# A 64-residue minibinder at the surface of a SmpA/OmlA domain protein

## The starting interface

The target was a lipoprotein SmpA/OmlA domain-containing protein from Cytophagales. All structures and binding outcomes described here were computational predictions, and none was measured.

Target sequence: MKNSIILLSVLLTALGCASTKKLSTPLDFNSETGLNNIMRGTTEETILRTLGEPEFIDREWEQTENLKYYNYYSKGVQISVKDKKALCVFLFYKSKKFKKYSGSNNIFPLVRTIEGVKSTFGEPDYFSQSTNKEYGEFPRQEETYISYEQPGISFTFWNGELGDIRFTKNQEDSL

Starting binder: MTKEDKKEFEKIKKKLKKDFSKKEILNMSQKDFLDYMKENGFSQEHAIFAYEVFILSGDFILEL

The helical binder lay across several target strands and the adjoining loops. From its helix 1, K6 and F9 rested against target W61, and K13 formed a salt bridge with target E65. From helix 3, Q30 hydrogen-bonded to target Y145, S147 and E149, while K31 and L34 met target Y126. Helix 4 set I48, F49, V53 and L56 against the target and paired E52 with target R166. In helix 5, D59 paired with target K82.

Each mutant carried several changes to the binder and was compared with the parent sequence, meaning the best design up to that point.

## Helices 1 and 4 at target W61 and R166

Mutant 1 combined F9L and E52K, replacing a ring that lay against target W61 and the acid paired with target R166. It was predicted to be a far looser binder than the parent sequence. No reliable placement was obtained, so its contacts were unknown. Lysine would probably repel the arginine that glutamate had attracted, although F9L may also have contributed.

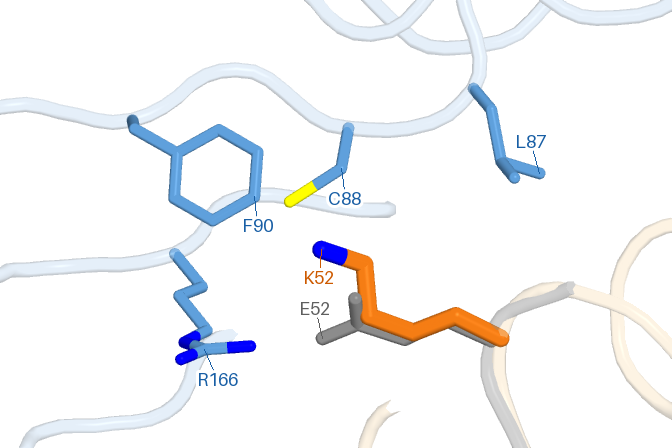
E52K overlaid on the parent pose near target L87, C88, F90 and R166, with the old side chain gray, the new one orange and target residues blue. Dashes in these pictures mark polar contacts in a single prediction; only those that persist from model to model count as bonds in the text.

Mutant 2 carried F9I, F49N and F54K. F9 and F49 had both contacted target W61, F49 also met target L67, and F54 grazed target E65. So changed, the binder was expected to bind much less strongly. I9 still reached W61, N49 hydrogen-bonded to target R166 and K54 paired with E65, but the pose shifted and Q30 lost target E149. The new polar bonds apparently could not replace the nonpolar surface of the rings.

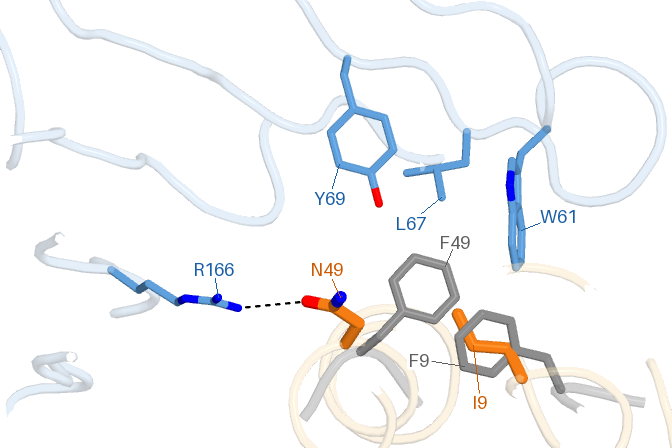
F49N and F9I beside target W61, L67, Y69 and R166.

Mutant 3 introduced K13H, K31F and V53Y. K13 had paired with target E65, K31 had leaned on target Y126, and V53 had met target L67 and K82. Computed affinity fell sharply, and the binder could not be positioned with confidence. A lost salt bridge or crowding by the much larger tyrosine were plausible but untested causes.

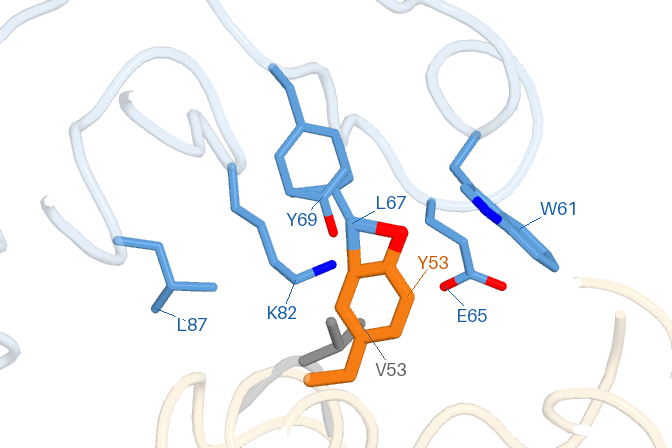
V53Y with target W61, E65, L67, Y69, K82 and L87.

Mutant 4 contained D35N and E45K, at peripheral positions: D35 brushed target Y126, and E45 had no persistent partner. The calculation gave weaker binding. N35 remained marginal, K45 reached target Y135, and K6 traded its backbone hydrogen bond with target E60 for a salt bridge. These contacts did not explain the decline.

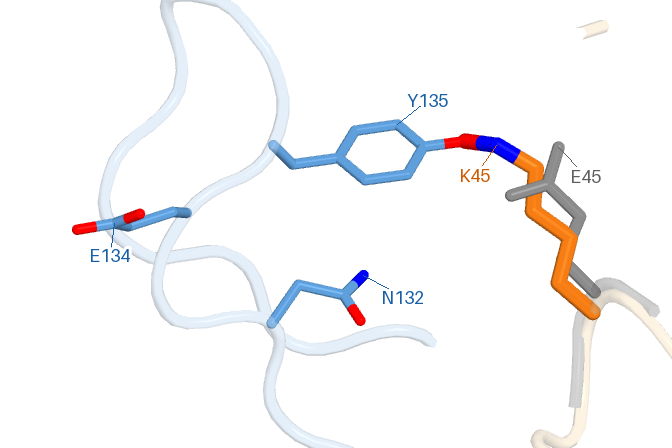
E45K near target N132, E134 and Y135.

Mutant 5 paired F9H, at the contact with target W61, with E52D, at the salt bridge to target R166. The target was predicted to be bound better, and this mutant became the parent sequence. H9 kept W61 and added a hydrogen bond to target E65, while D52 kept R166 and touched target C88. A few contacts elsewhere lapsed, including that of Q44 with target E143. Both changes preserved the original chemistry, a flat ring and an acid, and neither could be credited alone.

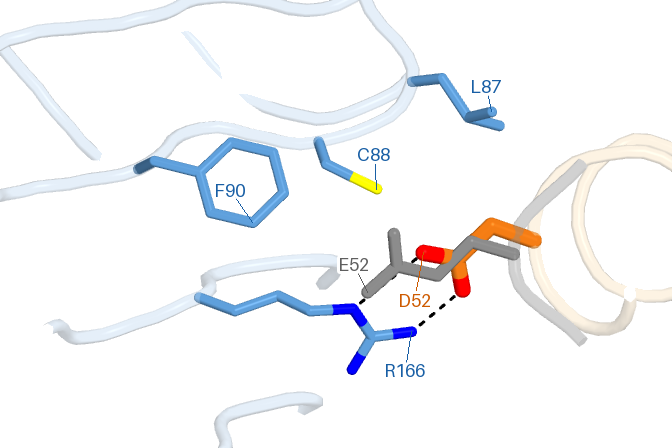
E52D beside target L87, C88, F90 and R166.

## Helices 3 and 4 along the target strands

Mutant 6 combined H9F and Q30K. H9 had contacted target W61 and E65, and Q30 had hydrogen-bonded to target Y145 and S147. The modelled result was a much looser binder with no dependable pose. Because F9 had been compatible with the starting interface, Q30K was the likelier cause. Glutamine both donates and accepts hydrogen bonds, whereas lysine only donates and brings a charge.

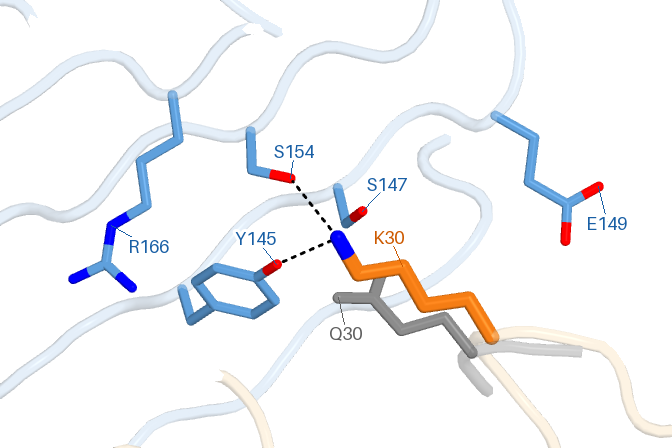
Q30K with target Y145, S147, E149, S154 and R166.

Mutant 7 carried E45A, F49H and D52N. E45 lacked a regular partner, F49 lay against target W61 and L67, and D52 met target C88 and R166. With these changes, the binder was expected to hold the target far less strongly. A45 stayed free, and H49 kept W61 and hydrogen-bonded to target Y69 but lost L67. N52 no longer formed the salt bridge. Losing both a charge pair and a nonpolar contact probably outweighed the new bond.

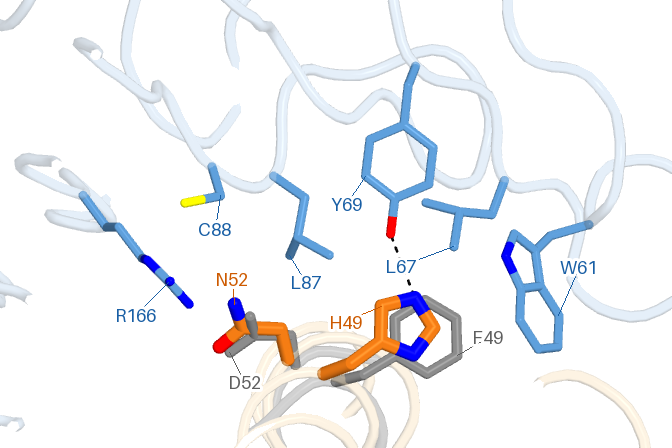
F49H and D52N among target W61, L67, Y69, L87, C88 and R166.

Mutant 8 introduced F49Y and F54N, altering the ring against target W61 and L67 and another that skimmed target E65. Predicted affinity dropped steeply. Y49 retained L67 but not W61, N54 had no lasting contact, and H9 lost its hydrogen bond to E65. The added hydroxyl may have suited this nonpolar patch poorly, or F54 may have been supporting the binder's own fold.

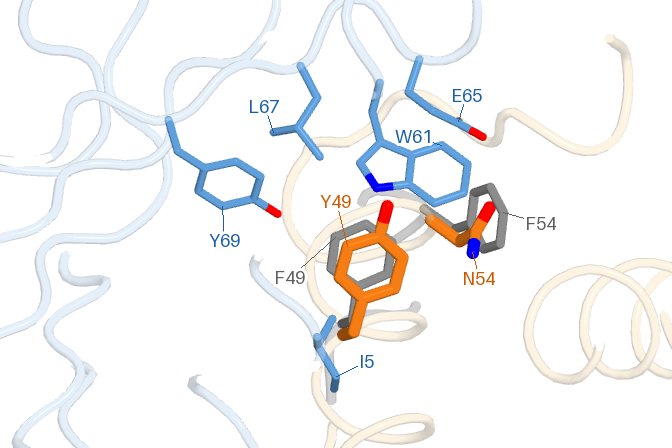
F49Y and F54N with target I5, W61, E65, L67 and Y69.

Mutant 9 contained H9F, Q44R and D52E. H9 had met target W61 and E65, Q44 had bonded to target S128 and rested on target Y145, and D52 had paired with target R166. Weaker binding was computed. F9 lost the E65 hydrogen bond and E52 kept the salt bridge. R44 kept its predecessor's partners, bonded to target S130 and paired with target E143. The contacts offered no clear explanation, although long, charged side chains are costly to immobilize and strip of water.

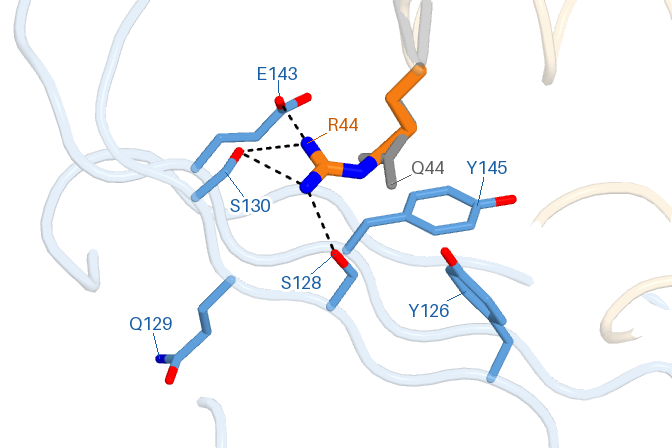
Q44R beside target Y126, S128, Q129, S130, E143 and Y145.

Mutant 10 paired K31Y with I48V, where the old residues had lain against target Y126 and Y145, respectively. The target was predicted to be bound far worse than by the parent sequence. Both contacts survived and V48 also touched target R166, but Q30 lost its hydrogen bond to Y145. A bulkier residue at 31 and a smaller one at 48 may have altered how the two helices sat around that tyrosine.

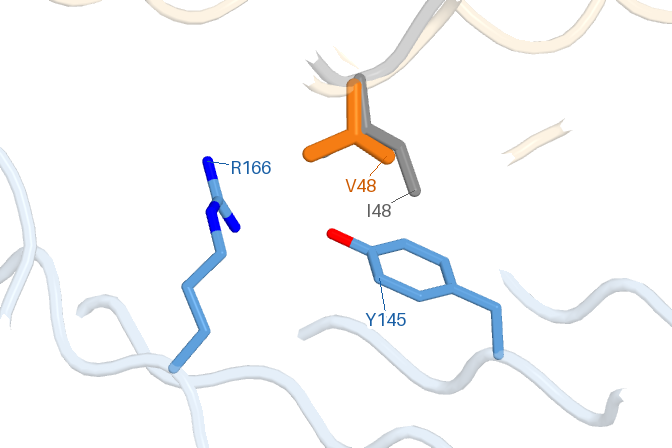
I48V next to target Y145 and R166.

Mutant 11 combined T2I, Q44L and D52E. T2 had touched target E60, Q44 had contacted target S128 and Y145, and D52 had met target C88 and R166. This was modelled as a tighter binder and became the parent sequence. I2 reached target W61 as well as E60, L44 kept Y145 without the S128 hydrogen bond, and E52 retained both partners. Added nonpolar surface against two aromatic rings was a plausible source of the gain, although no change was isolated.

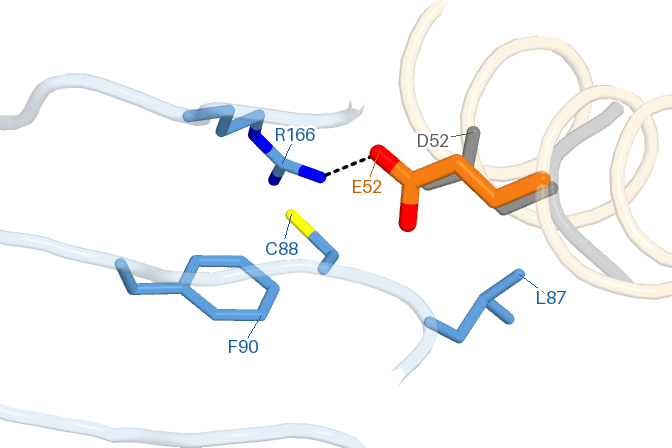
D52E beside target L87, C88, F90 and R166.

Mutant 12 carried I48L, F49L and E52M, at the contacts with target Y145, with target W61 and L67, and with target C88 and R166, respectively. The changed binder was expected to bind much less strongly. L48 kept Y145, but L49 kept only W61. M52 lay against target L67, Y69, S80 and L87 and left R166 without its salt bridge. Nonpolar contacts seemed a poor substitute for that charge pair, though the two leucines may have shared the cost.

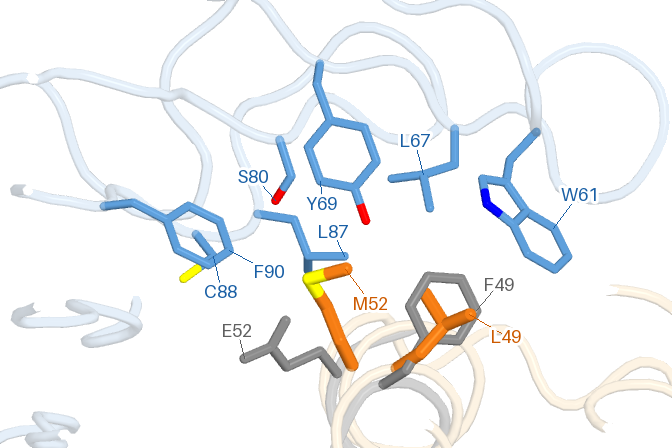
E52M and F49L among target W61, L67, Y69, S80, L87, C88 and F90.

Mutant 13 introduced K13H, Q30L and K31M. K13 had paired with target E65, Q30 had bonded to target Y145, S147 and E149, and K31 had rested on target Y126. Computed affinity moved far downward. H13 found no stable partner, and M31 only skimmed target D125 and Y126. L30 touched Y126 and kept the backbone bond to E149, but its side chain could not hydrogen-bond. The loss of polar anchors on two helices was the likely reason.

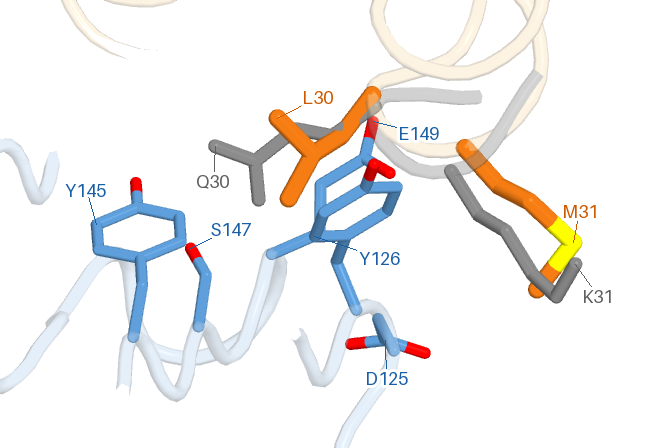
Q30L and K31M with target D125, Y126, Y145, S147 and E149.

Mutant 14 contained E10R, K31S and E52R. E10 had sat near the like-charged target E65, K31 against target Y126, and E52 against target C88 and R166. The calculation gave far weaker binding and no trustworthy pose. Any benefit from reversing the charge near E65 was probably overwhelmed by placing an arginine opposite R166, in line with mutant 1. The shortening of residue 31 may have added to the loss.

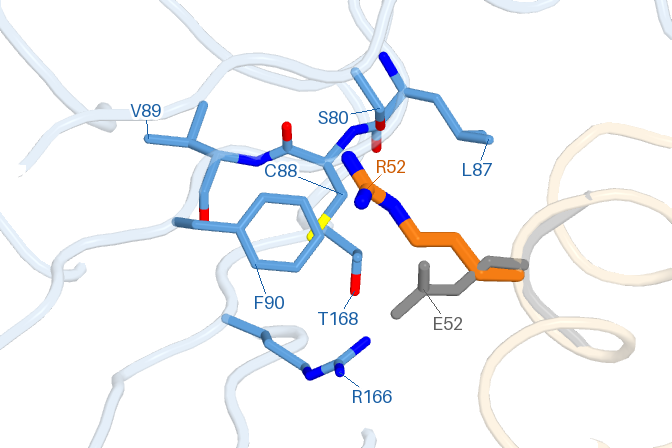
E52R overlaid on the parent pose near target S80, L87, C88, V89, F90, R166 and T168.

Mutant 15 paired L44G with I48L, replacing two residues that lay against target Y145. The target was predicted to be bound much worse. G44 made only glancing contact with target Y126 and Y145, and L48 touched target R166 instead of Y145. The tyrosine thus lost much of its nonpolar cover, and glycine may also have destabilized helix 4.

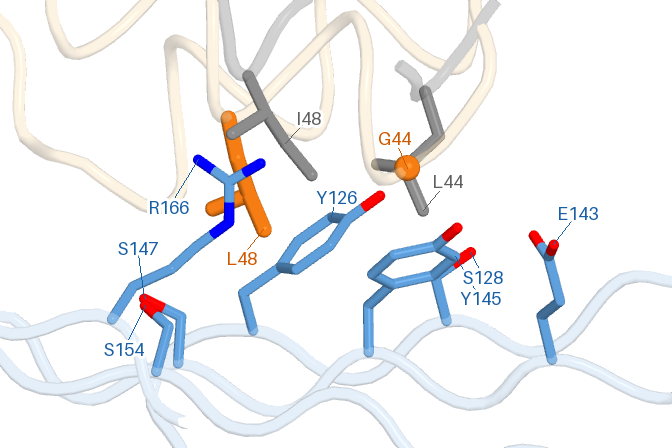
I48L and L44G with target Y126, S128, E143, Y145, S147, S154 and R166.

## Helix 1 at target E60 to E65, and the edges of the site

Mutant 16 combined K6E, K38W and D59E. K6 had bonded to the backbone of target E60 and rested on target W61, K38 had grazed target Y126, and D59 had paired with target K82. It was modelled as a far looser binder. E6 kept W61 but lost the backbone bond, H9 lost target E65, and W38 made no sustained contact. E59 retained its salt bridge. An acid at position 6, which cannot donate lysine's hydrogen bond and lies near acidic E60, was a likely contributor.

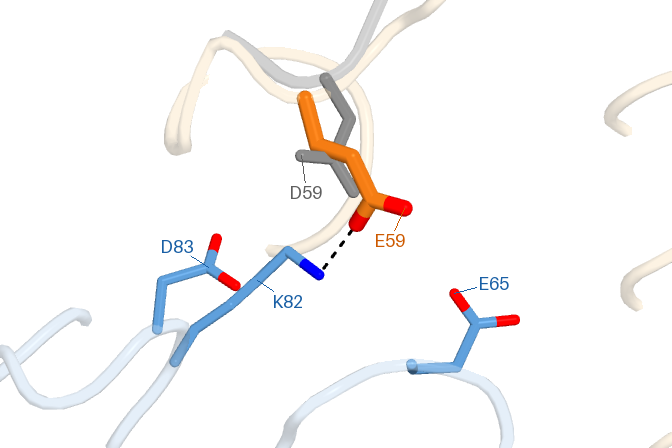
D59E near target E65, K82 and D83.

Mutant 17 carried H9F and D35N. H9 had lain against target W61 and E65 and hydrogen-bonded to the latter, while D35 had brushed target Y126. This binder was expected to bind about as strongly as the parent sequence, which was retained. F9 touched both W61 and E65 without the hydrogen bond, and N35 stayed marginal. Unless the changes offset each other, that bond mattered little here, and E45K was the likelier cause of the decline in mutant 4.

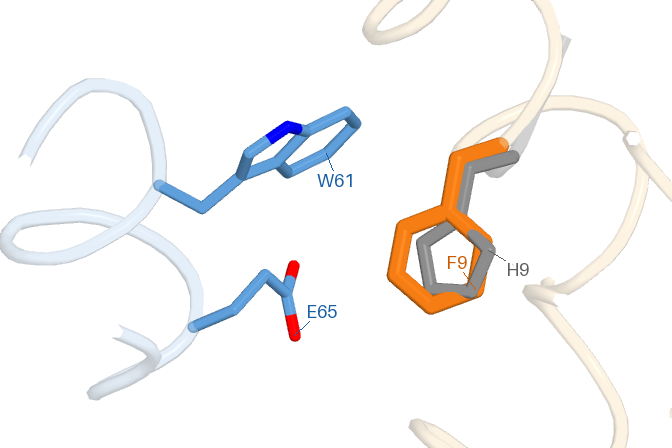
H9F beside target W61 and E65.

Mutant 18 introduced K6D and E52D, altering the lysine at target E60 and W61 and the acid at target C88 and R166. Predicted affinity fell sharply. D6 lost the backbone bond and scarcely reached W61, whereas D52 kept both partners. Since D52 had been accommodated in mutant 5, K6D was the more probable cause.

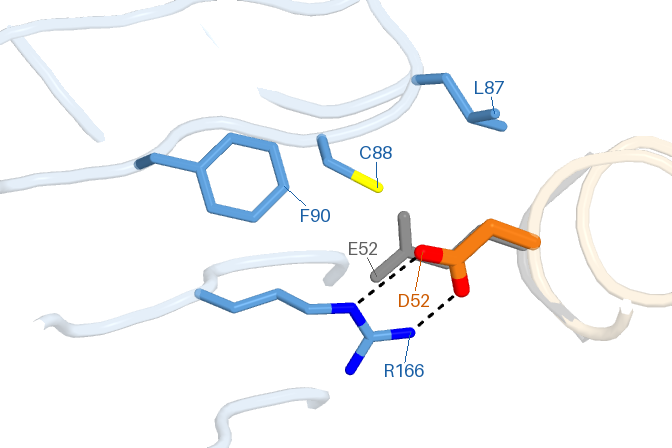
E52D with target L87, C88, F90 and R166.

Mutant 19 contained K6Y and L56A. K6 had engaged target E60 and W61, and L56 had rested against target R40 and T168. Much weaker binding was computed. Y6 kept W61 without the backbone bond, A56 hardly reached R40, and E52 switched its salt bridge from target R166 to R40. Removing leucine's bulk may have allowed this rearrangement, although the loss of K6 could have mattered as much.

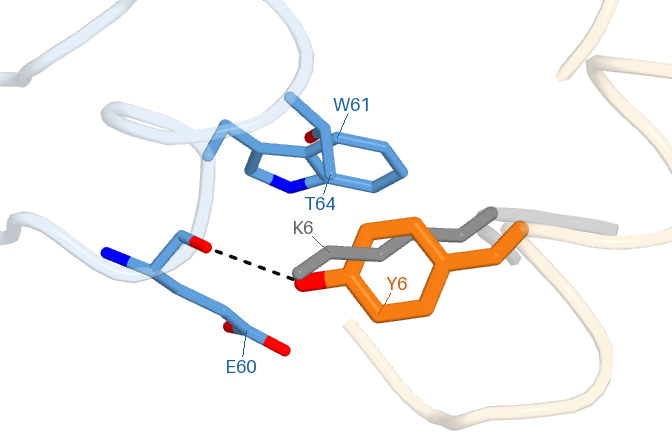
K6Y near target E60, W61 and T64.

## The resulting interface

The best design was mutant 11, which was predicted to bind far better than the starting binder, with a confidently modelled interface. It carried T2I, F9H and Q44L, and position 52 had returned to glutamate.

Final binder: MIKEDKKEHEKIKKKLKKDFSKKEILNMSQKDFLDYMKENGFSLEHAIFAYEVFILSGDFILEL

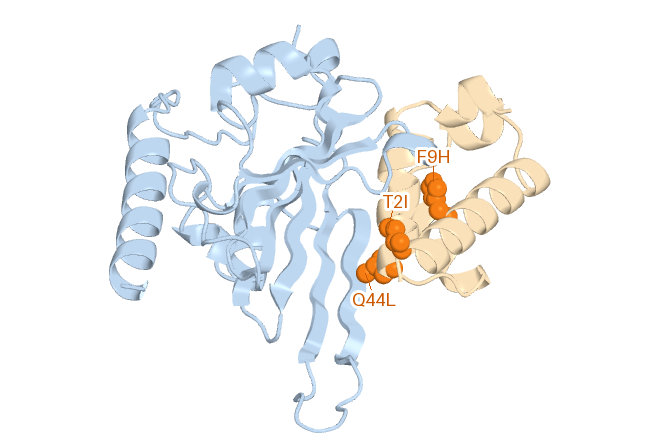
The final complex, with the target pale blue, the binder pale orange and the side chains that differ from the start shown as orange spheres.

Because changes were always tested together, the preferences at individual positions remained inferences. The predictions favored an acid, either glutamate or aspartate, at binder position 52 opposite target R166. Every mutant with a neutral or basic residue there fared far worse.

Around target W61, they favored phenylalanine at binder position 49, which also reached target L67, and a flat ring, histidine or phenylalanine, at 9. The best design added isoleucine at 2 and kept lysine at 6, bonded to the backbone of target E60, and at 13, paired with target E65.

At target Y145, the favored arrangement was nonpolar cover from binder L44 and I48, with hydrogen bonds from Q30 to Y145 and S147. Binder K31 against target Y126, the compact V53 beside target K82, and L56 against target R40 and T168 completed the preferred surface.

The predictions argued against acids at binder position 6, polar or smaller replacements for F49, lysine or leucine at 30, and trimming the nonpolar side chains of helix 4. They also gave no support to adding salt bridges at the expense of the nonpolar contacts around target W61.